# Shaping a nanobody against an archaeal copper-binding protein

The target is a copper-binding protein from Archaea, possibly a single domain of it, and the binder is a nanobody. All structures and binding changes here come from a model's predictions, not from measurements.

Target: MKKAAILLALLFLASCAEELPPSPPAPGETTPVQTGQLTEVTIEGFAFNPPVVTIRAGESVRFKNLDRVTHTATGDSFDTGPLASGESKEITFDTPGTYDYICTPHPNMKGKIVVQ

Starting nanobody: QVQLVESGGGSVQAGGSLRLSCAASGSISSIFRMAWFRQAPGKGREGVAVIGRGTAIYDAVKGRFTISQDNAKNTLYLQMNSLKPEDTAMYYCAAETLVFTVRPPGDLRNYKYWGQGTQVTVSS

Predicted starting complex, target first:
Amino acid sequence: MKKAAILLALLFLASCAEELPPSPPAPGETTPVQTGQLTEVTIEGFAFNPPVVTIRAGESVRFKNLDRVTHTATGDSFDTGPLASGESKEITFDTPGTYDYICTPHPNMKGKIVVQ
Amino acid sequence: QVQLVESGGGSVQAGGSLRLSCAASGSISSIFRMAWFRQAPGKGREGVAVIGRGTAIYDAVKGRFTISQDNAKNTLYLQMNSLKPEDTAMYYCAAETLVFTVRPPGDLRNYKYWGQGTQVTVSS
Repeated sequence: MKKAAILLALLFLASCAEELPPSPPAPGETTPVQTGQLTEVTIEGFAFNPPVVTIRAGESVRFKNLDRVTHTATGDSFDTGPLASGESKEITFDTPGTYDYICTPHPNMKGKIVVQ
Repeated sequence: QVQLVESGGGSVQAGGSLRLSCAASGSISSIFRMAWFRQAPGKGREGVAVIGRGTAIYDAVKGRFTISQDNAKNTLYLQMNSLKPEDTAMYYCAAETLVFTVRPPGDLRNYKYWGQGTQVTVSS
């Protein structure tokens, strides 16, 4: 049993508790990259909440797992990978379109991102 | 980390065929999408074919090239038929890991890992 690795992971998980990424506030950044609005989809009760979101191109969705079991948000064009309980992942959508997705281990869990 | 090694390049007369291979090793379970790109001398690198949760073949080679994979061997293939002199290029295998930004599949910025390339030369 590799208990030492678990202890190190707990320390990293505590660091991740402050994982709201800072907006890049730096003046003088001339790139066209303006971080758009961040929309959160929570995963709770074996469901994506809300199940349908609409965002504009260049905006991001944060998927946050509030269930105790591992979930994914997996579509043809993106995949968060496994999200353990409490984990989150941000996906940026640069291209307009409709992006259907599921949780891979729980394929009846369905969601949709509409990007305008 | 993912390593990609291409093979199967060479010289062929116009109308001939070649099959390129790309062996993937390392953390290959993290691969979301794989692709073939090519770069002719003096030109930019362009997409040839993409495989992942669907297959895309780009217009210049549509009907002549086929992308496929053998998951048991962790190998990506590009079957190149009816080769033309304009197909002469360095061919690169590329892999995209977990997606943080959704872009068109031919966008070079999607691909974190690249092979060293294999030369294809088609003489008239």

Numbering runs sequentially along each chain, not by an antibody scheme.

The nanobody's CDR3 loop starts out lying along a target strand, with Phe100 and Val102 making backbone hydrogen bonds to target Thr92 and Val102 another to target Asp94. Val102 also packs against target Ser77, Phe78, Phe93 and Tyr99, while Arg103 forms a salt bridge with target Asp94. Nearby, CDR1's Phe32 rests on the target loop from Ser77 to Asp79, and CDR2's Arg53 pairs with target Asp79.

Each design edits the running best, initially this nanobody, and is compared with it.

## The target's aspartates and the strand beside them

Problem: Is this binder improved by R53F and R103M?

Solution: It appears not; predicted binding worsens sharply, and the model cannot place the binder reliably. Both arginines give up salt bridges, to target Asp79 and Asp94. Uncharged replacements probably suit this acidic surface poorly, though either edit could be responsible.

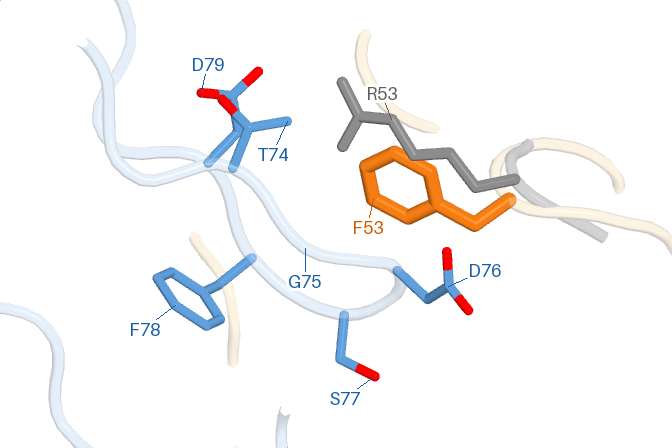
R53F on the earlier pose beside target residues Thr74 to Asp79, with the old side chain gray, the new one orange and target residues blue. Dashes in these pictures mark polar contacts in a single prediction; the text goes by what most predictions agree on, which may be fewer bonds.

Problem: Do T101V and P104R reduce binding to the target?

Solution: No, they are predicted to increase it, and this becomes the running best. The pose shifts, but Val101 packs against target Thr92 and Asp94 as threonine did, and Arg104, like proline, only grazes target Thr95. Valine's liking for strands or the removal of proline's backbone constraint might help; the contacts do not say.

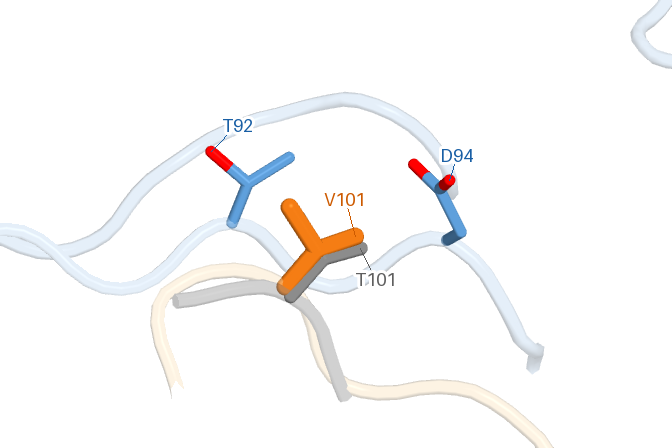
T101V near target Thr92 and Asp94, with the old binder laid onto the new pose.

## CDR1 and the middle of CDR3

Problem: Should the F32W, I51L variant keep, gain or lose binding?

Solution: It is likely to lose binding. Trp32 covers the same target residues as phenylalanine, Ser77 to Asp79, and CDR2 position 51 has no consistent contact before or after. The pose moves, and binder Arg53 gains packing against target Asp79. The larger ring may fit less well, but it is not tested alone.

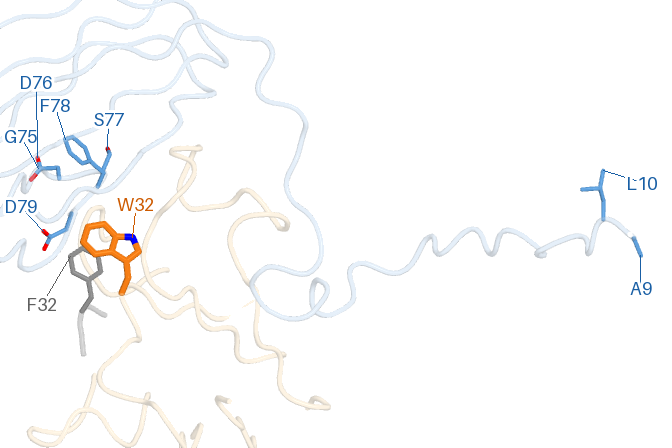
F32W beside target residues Gly75 to Asp79.

Problem: Pick the right word for the F32N, G106Y variant's binding: stronger or weaker?

Solution: Much weaker, the model predicts, with no dependable pose. Small, polar asparagine probably cannot replace the ring's packing on the target loop. Gly106 has no lasting target contact, but tyrosine there could also disturb CDR3.

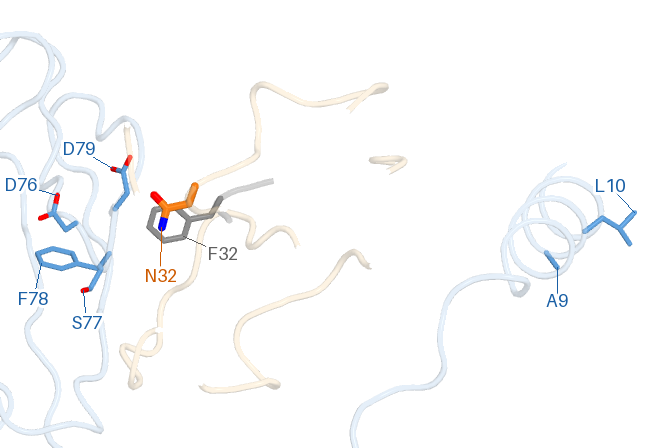
F32N beside target residues Asp76 to Asp79.

Problem: Does the F100E, V102Y variant bind more tightly than the running best?

Solution: No; predicted binding is far weaker, and the pose is uncertain. Phe100 loses the ring that lies against target Lys89. Tyrosine may also be too bulky for Val102's place among target Phe78, Phe93 and Tyr99.

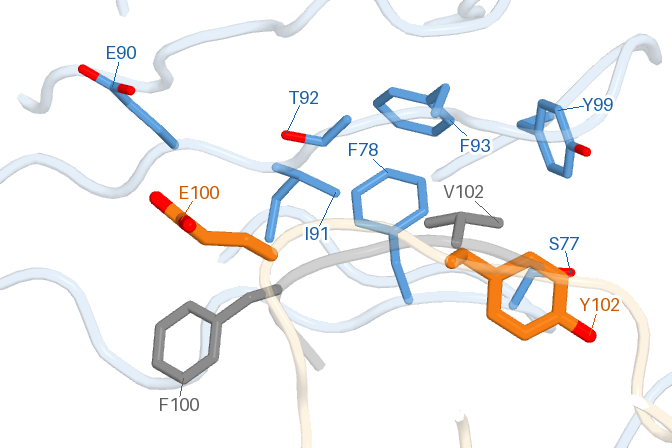
V102Y and F100E on the earlier pose, near target Phe78, Thr92, Phe93 and Tyr99.

## CDR2 and the flanks of CDR3

Problem: Is this binder improved by T55R and G106D?

Solution: It appears so in the model, and both edits join the running best. The pose shifts, yet neither position touches the target consistently, before or after. The contacts leave this gain unexplained.

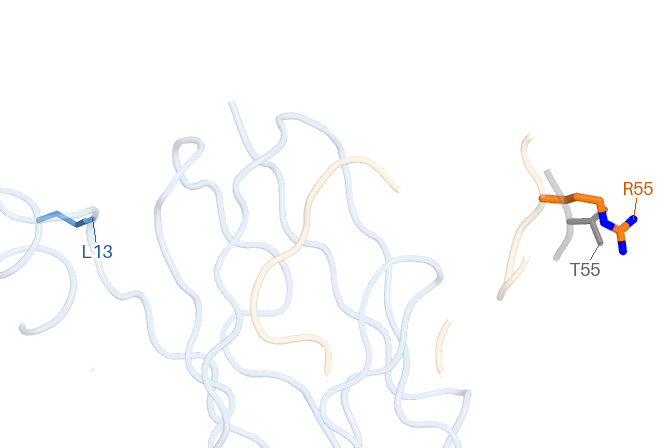
T55R with target Leu13.

Problem: Do F100Y and R103H reduce binding?

Solution: Yes, they are predicted to reduce it. Tyr100 preserves the packing on target Lys89 and the backbone bond to target Thr92. His103 packs and hydrogen-bonds with target Asp94 but loses arginine's salt bridge, making the missing charge the likelier cause.

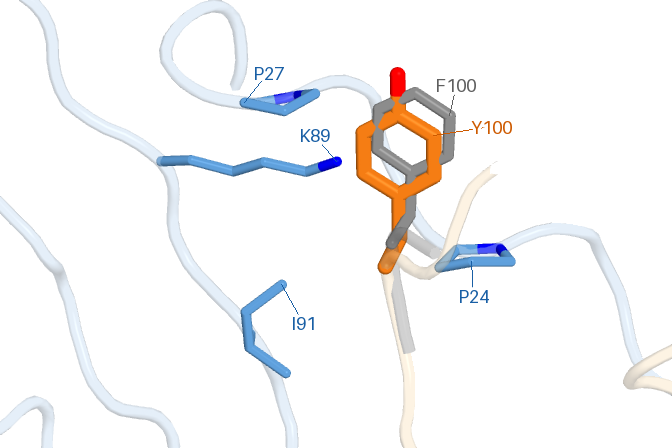
F100Y near target Lys89 and Ile91, with the old binder laid onto the new pose.

Problem: Would you expect the R53T, F100N variant to keep, gain or lose binding?

Solution: It is likely to lose a great deal, and the pose shifts. Arg53 packs against target Asp76 and Asp79 and forms a salt bridge with the latter; short, neutral threonine holds neither. Asn100 keeps the backbone bond and trades packing on target Lys89 for a hydrogen bond. The lost arginine seems the stronger suspect.

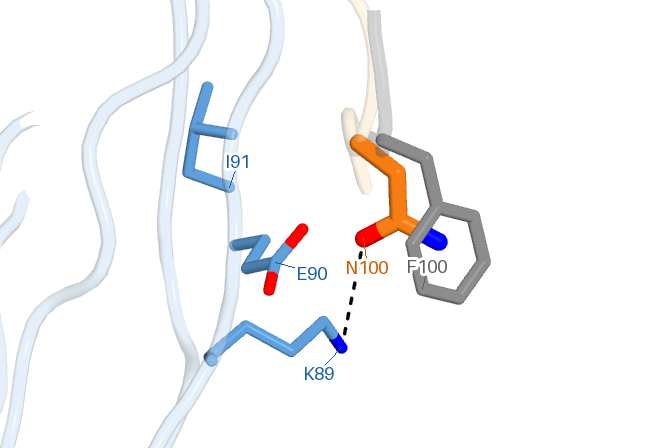
F100N beside target Lys89, Glu90 and Ile91.

Problem: Is the L98E variant's binding stronger or weaker?

Solution: Stronger, by prediction, and it becomes the running best. Leu98 in CDR3 has no regular target contact, whereas glutamate just brushes target Lys89. This lone edit earns the credit, perhaps through attraction between opposite charges, although no salt bridge appears.

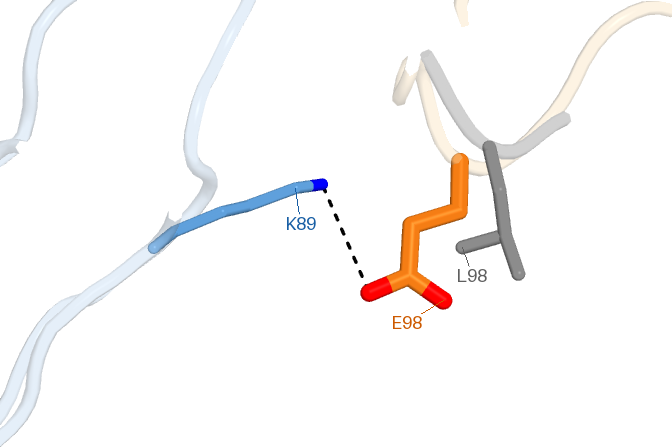
L98E near target Lys89.

Problem: Does the I28T, F100T variant bind more tightly than the running best?

Solution: No, predicted binding is essentially unchanged, so the running best stays. CDR1 position 28 makes no steady contact either way. Thr100 drops the packing on target Lys89 but retains the backbone bond to target Thr92, suggesting that the ring is dispensable.

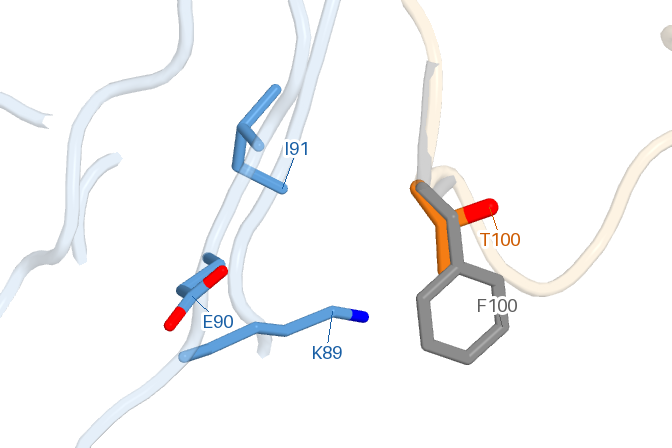
F100T beside target Lys89, Glu90 and Ile91.

## CDR3 and the target's aromatic cluster

Problem: Is this binder improved by V101D and V102L?

Solution: It appears not; modelled binding worsens greatly, leaving no trustworthy pose. Aspartate replaces a valine packed against target Thr92 and Asp94, and may repel the latter. Leucine remains hydrophobic, but its longer, differently branched shape may not fit among the target's rings.

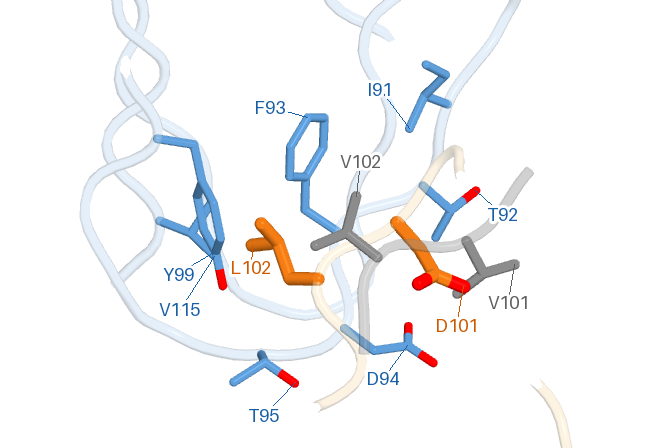
V102L and V101D on the earlier pose, near target Thr92, Phe93, Asp94 and Tyr99.

Problem: Do V99K and V102S reduce binding?

Solution: Yes, severely in the prediction, which settles on no clear pose. Both valines pack against target Phe78, and Val99 also makes a backbone hydrogen bond to target Lys89. Charged lysine and small, polar serine are probably poor partners for that hydrophobic ring.

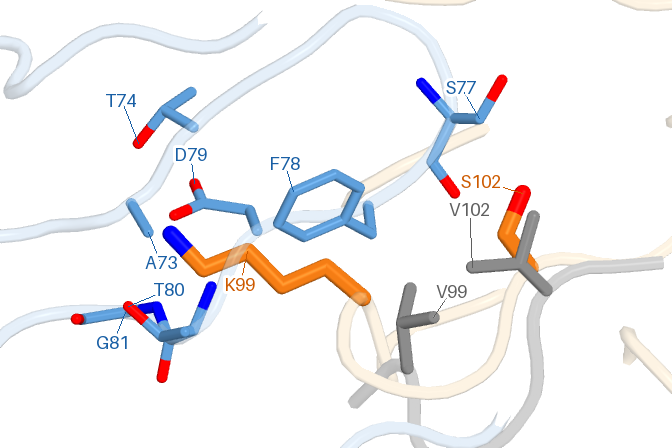
V102S and V99K on the earlier pose, near target Ser77, Phe78 and Asp79.

Problem: Is the V102I, R104Y variant expected to keep, gain or lose binding?

Solution: It is likely to lose heavily, with no reliable placement. Isoleucine adds just one carbon to Val102, which hints at a tight space. However, tyrosine could also upset the backbone hydrogen bond that Arg104 now makes to target Thr95.

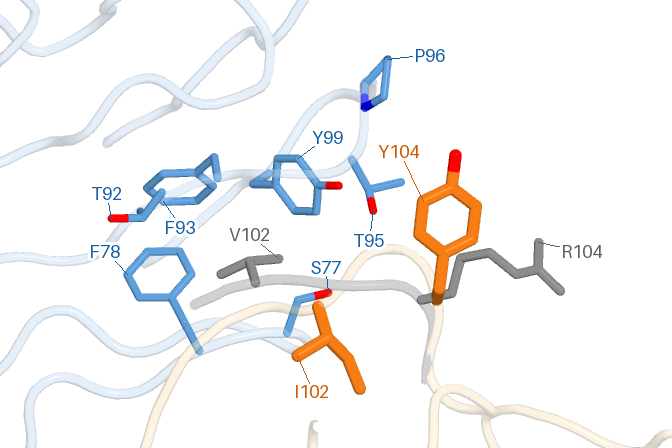
V102I and R104Y on the earlier pose, near target Phe78, Phe93, Thr95 and Tyr99.

Problem: Which word fits the V99F, V102I variant's binding: stronger or weaker?

Solution: Weaker, by a wide predicted margin, and the pose is unresolved. Both edits enlarge side chains that meet target Phe78, so crowding is plausible. Hydrophobic character alone does not seem sufficient.

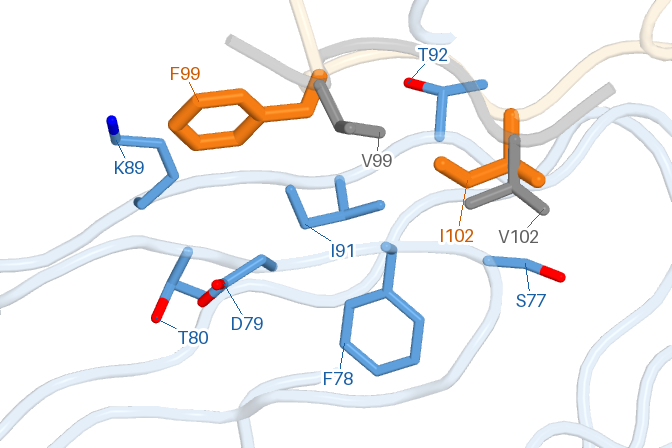
V102I and V99F near target Phe78, Lys89 and Thr92.

Problem: Does the V101D, R104V variant bind more tightly than the running best?

Solution: No; computed binding is much weaker, without a credible pose. Aspartate again lands at a position adjoining target Asp94, this time with Val102 intact, which fits charge repulsion. Replacing Arg104, whose backbone bond reaches target Thr95, may contribute.

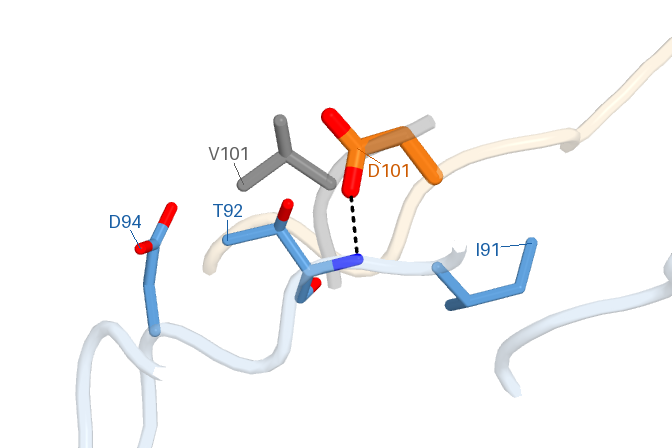
V101D near target Ile91, Thr92 and Asp94.

## Around the target's Asp76 loop

Problem: Is this binder improved by R55E and F100H?

Solution: It appears not; little changes in the prediction, and the running best stands. Arg55 by now forms a salt bridge with target Asp76, which glutamate loses. His100 gives up packing on target Lys89 but keeps the backbone bond. Neither lost contact looks essential.

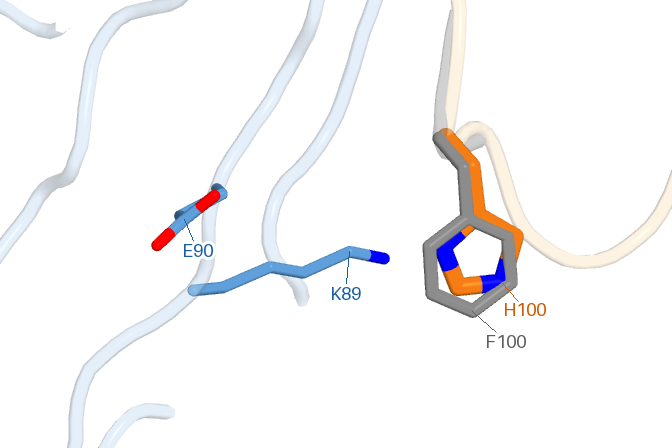
F100H beside target Lys89 and Glu90.

Problem: Does F32Y reduce binding?

Solution: Yes, the predicted drop is large. Tyr32 hydrogen-bonds to the backbone of target Asp76, Ser77 and Phe78, but packs only against Ser77, losing phenylalanine's packing on Phe78 and Asp79. One added hydroxyl is responsible, apparently because the new bonds do not repay the lost fit.

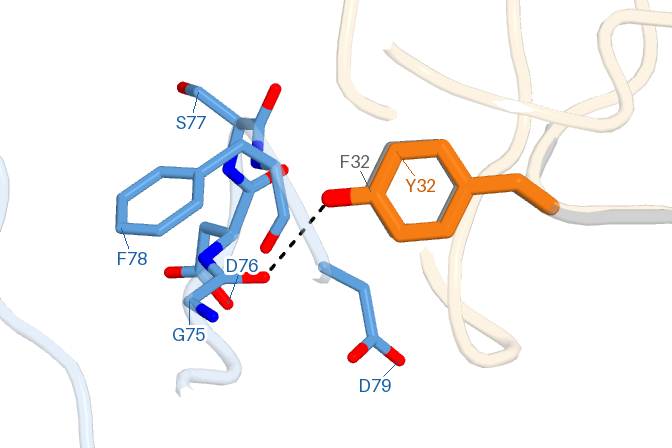
F32Y beside target residues Gly75 to Asp79, with the old binder laid onto the new pose.

## What this target wants

The overall best carries T55R, L98E, T101V, P104R and G106D. It has a confidently modelled interface and is predicted to bind far better than the start.

Final nanobody: QVQLVESGGGSVQAGGSLRLSCAASGSISSIFRMAWFRQAPGKGREGVAVIGRGRAIYDAVKGRFTISQDNAKNTLYLQMNSLKPEDTAMYYCAAETEVFVVRRPDDLRNYKYWGQGTQVTVSS

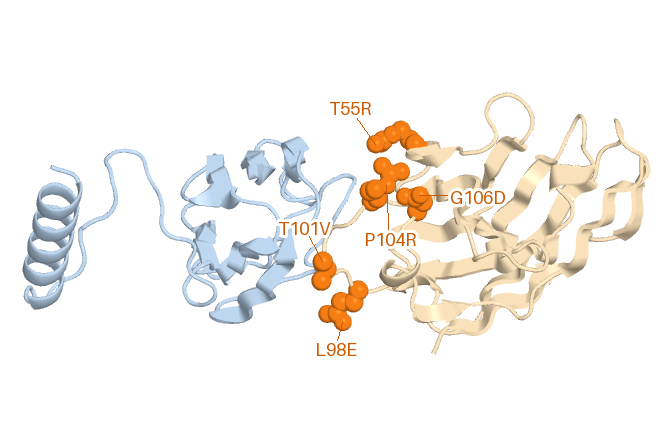
The whole final complex, with the target pale blue, the binder pale orange and side chains that differ from the start as orange spheres.

The predictions favor a CDR3 whose backbone bonds to target Lys89, Thr92, Asp94 and Thr95, with compact valines at binder positions 99, 101 and 102. Every design replacing Val102 fares far worse, though each carries a second edit. Phenylalanine is preferred at binder position 32, packed against target Ser77 to Asp79.

They also favor arginine at binder positions 53 and 103, finally paired with target Asp76 and Asp94, and glutamate at 98 near target Lys89. Binder position 100 appears to tolerate threonine or histidine, and the salt bridge from 55 seems optional.

The modelled results argue against tyrosine at binder position 32 and, less directly, against acid at 101, uncharged replacements at 53 or 103, and bulkier or polar side chains at 99 and 102.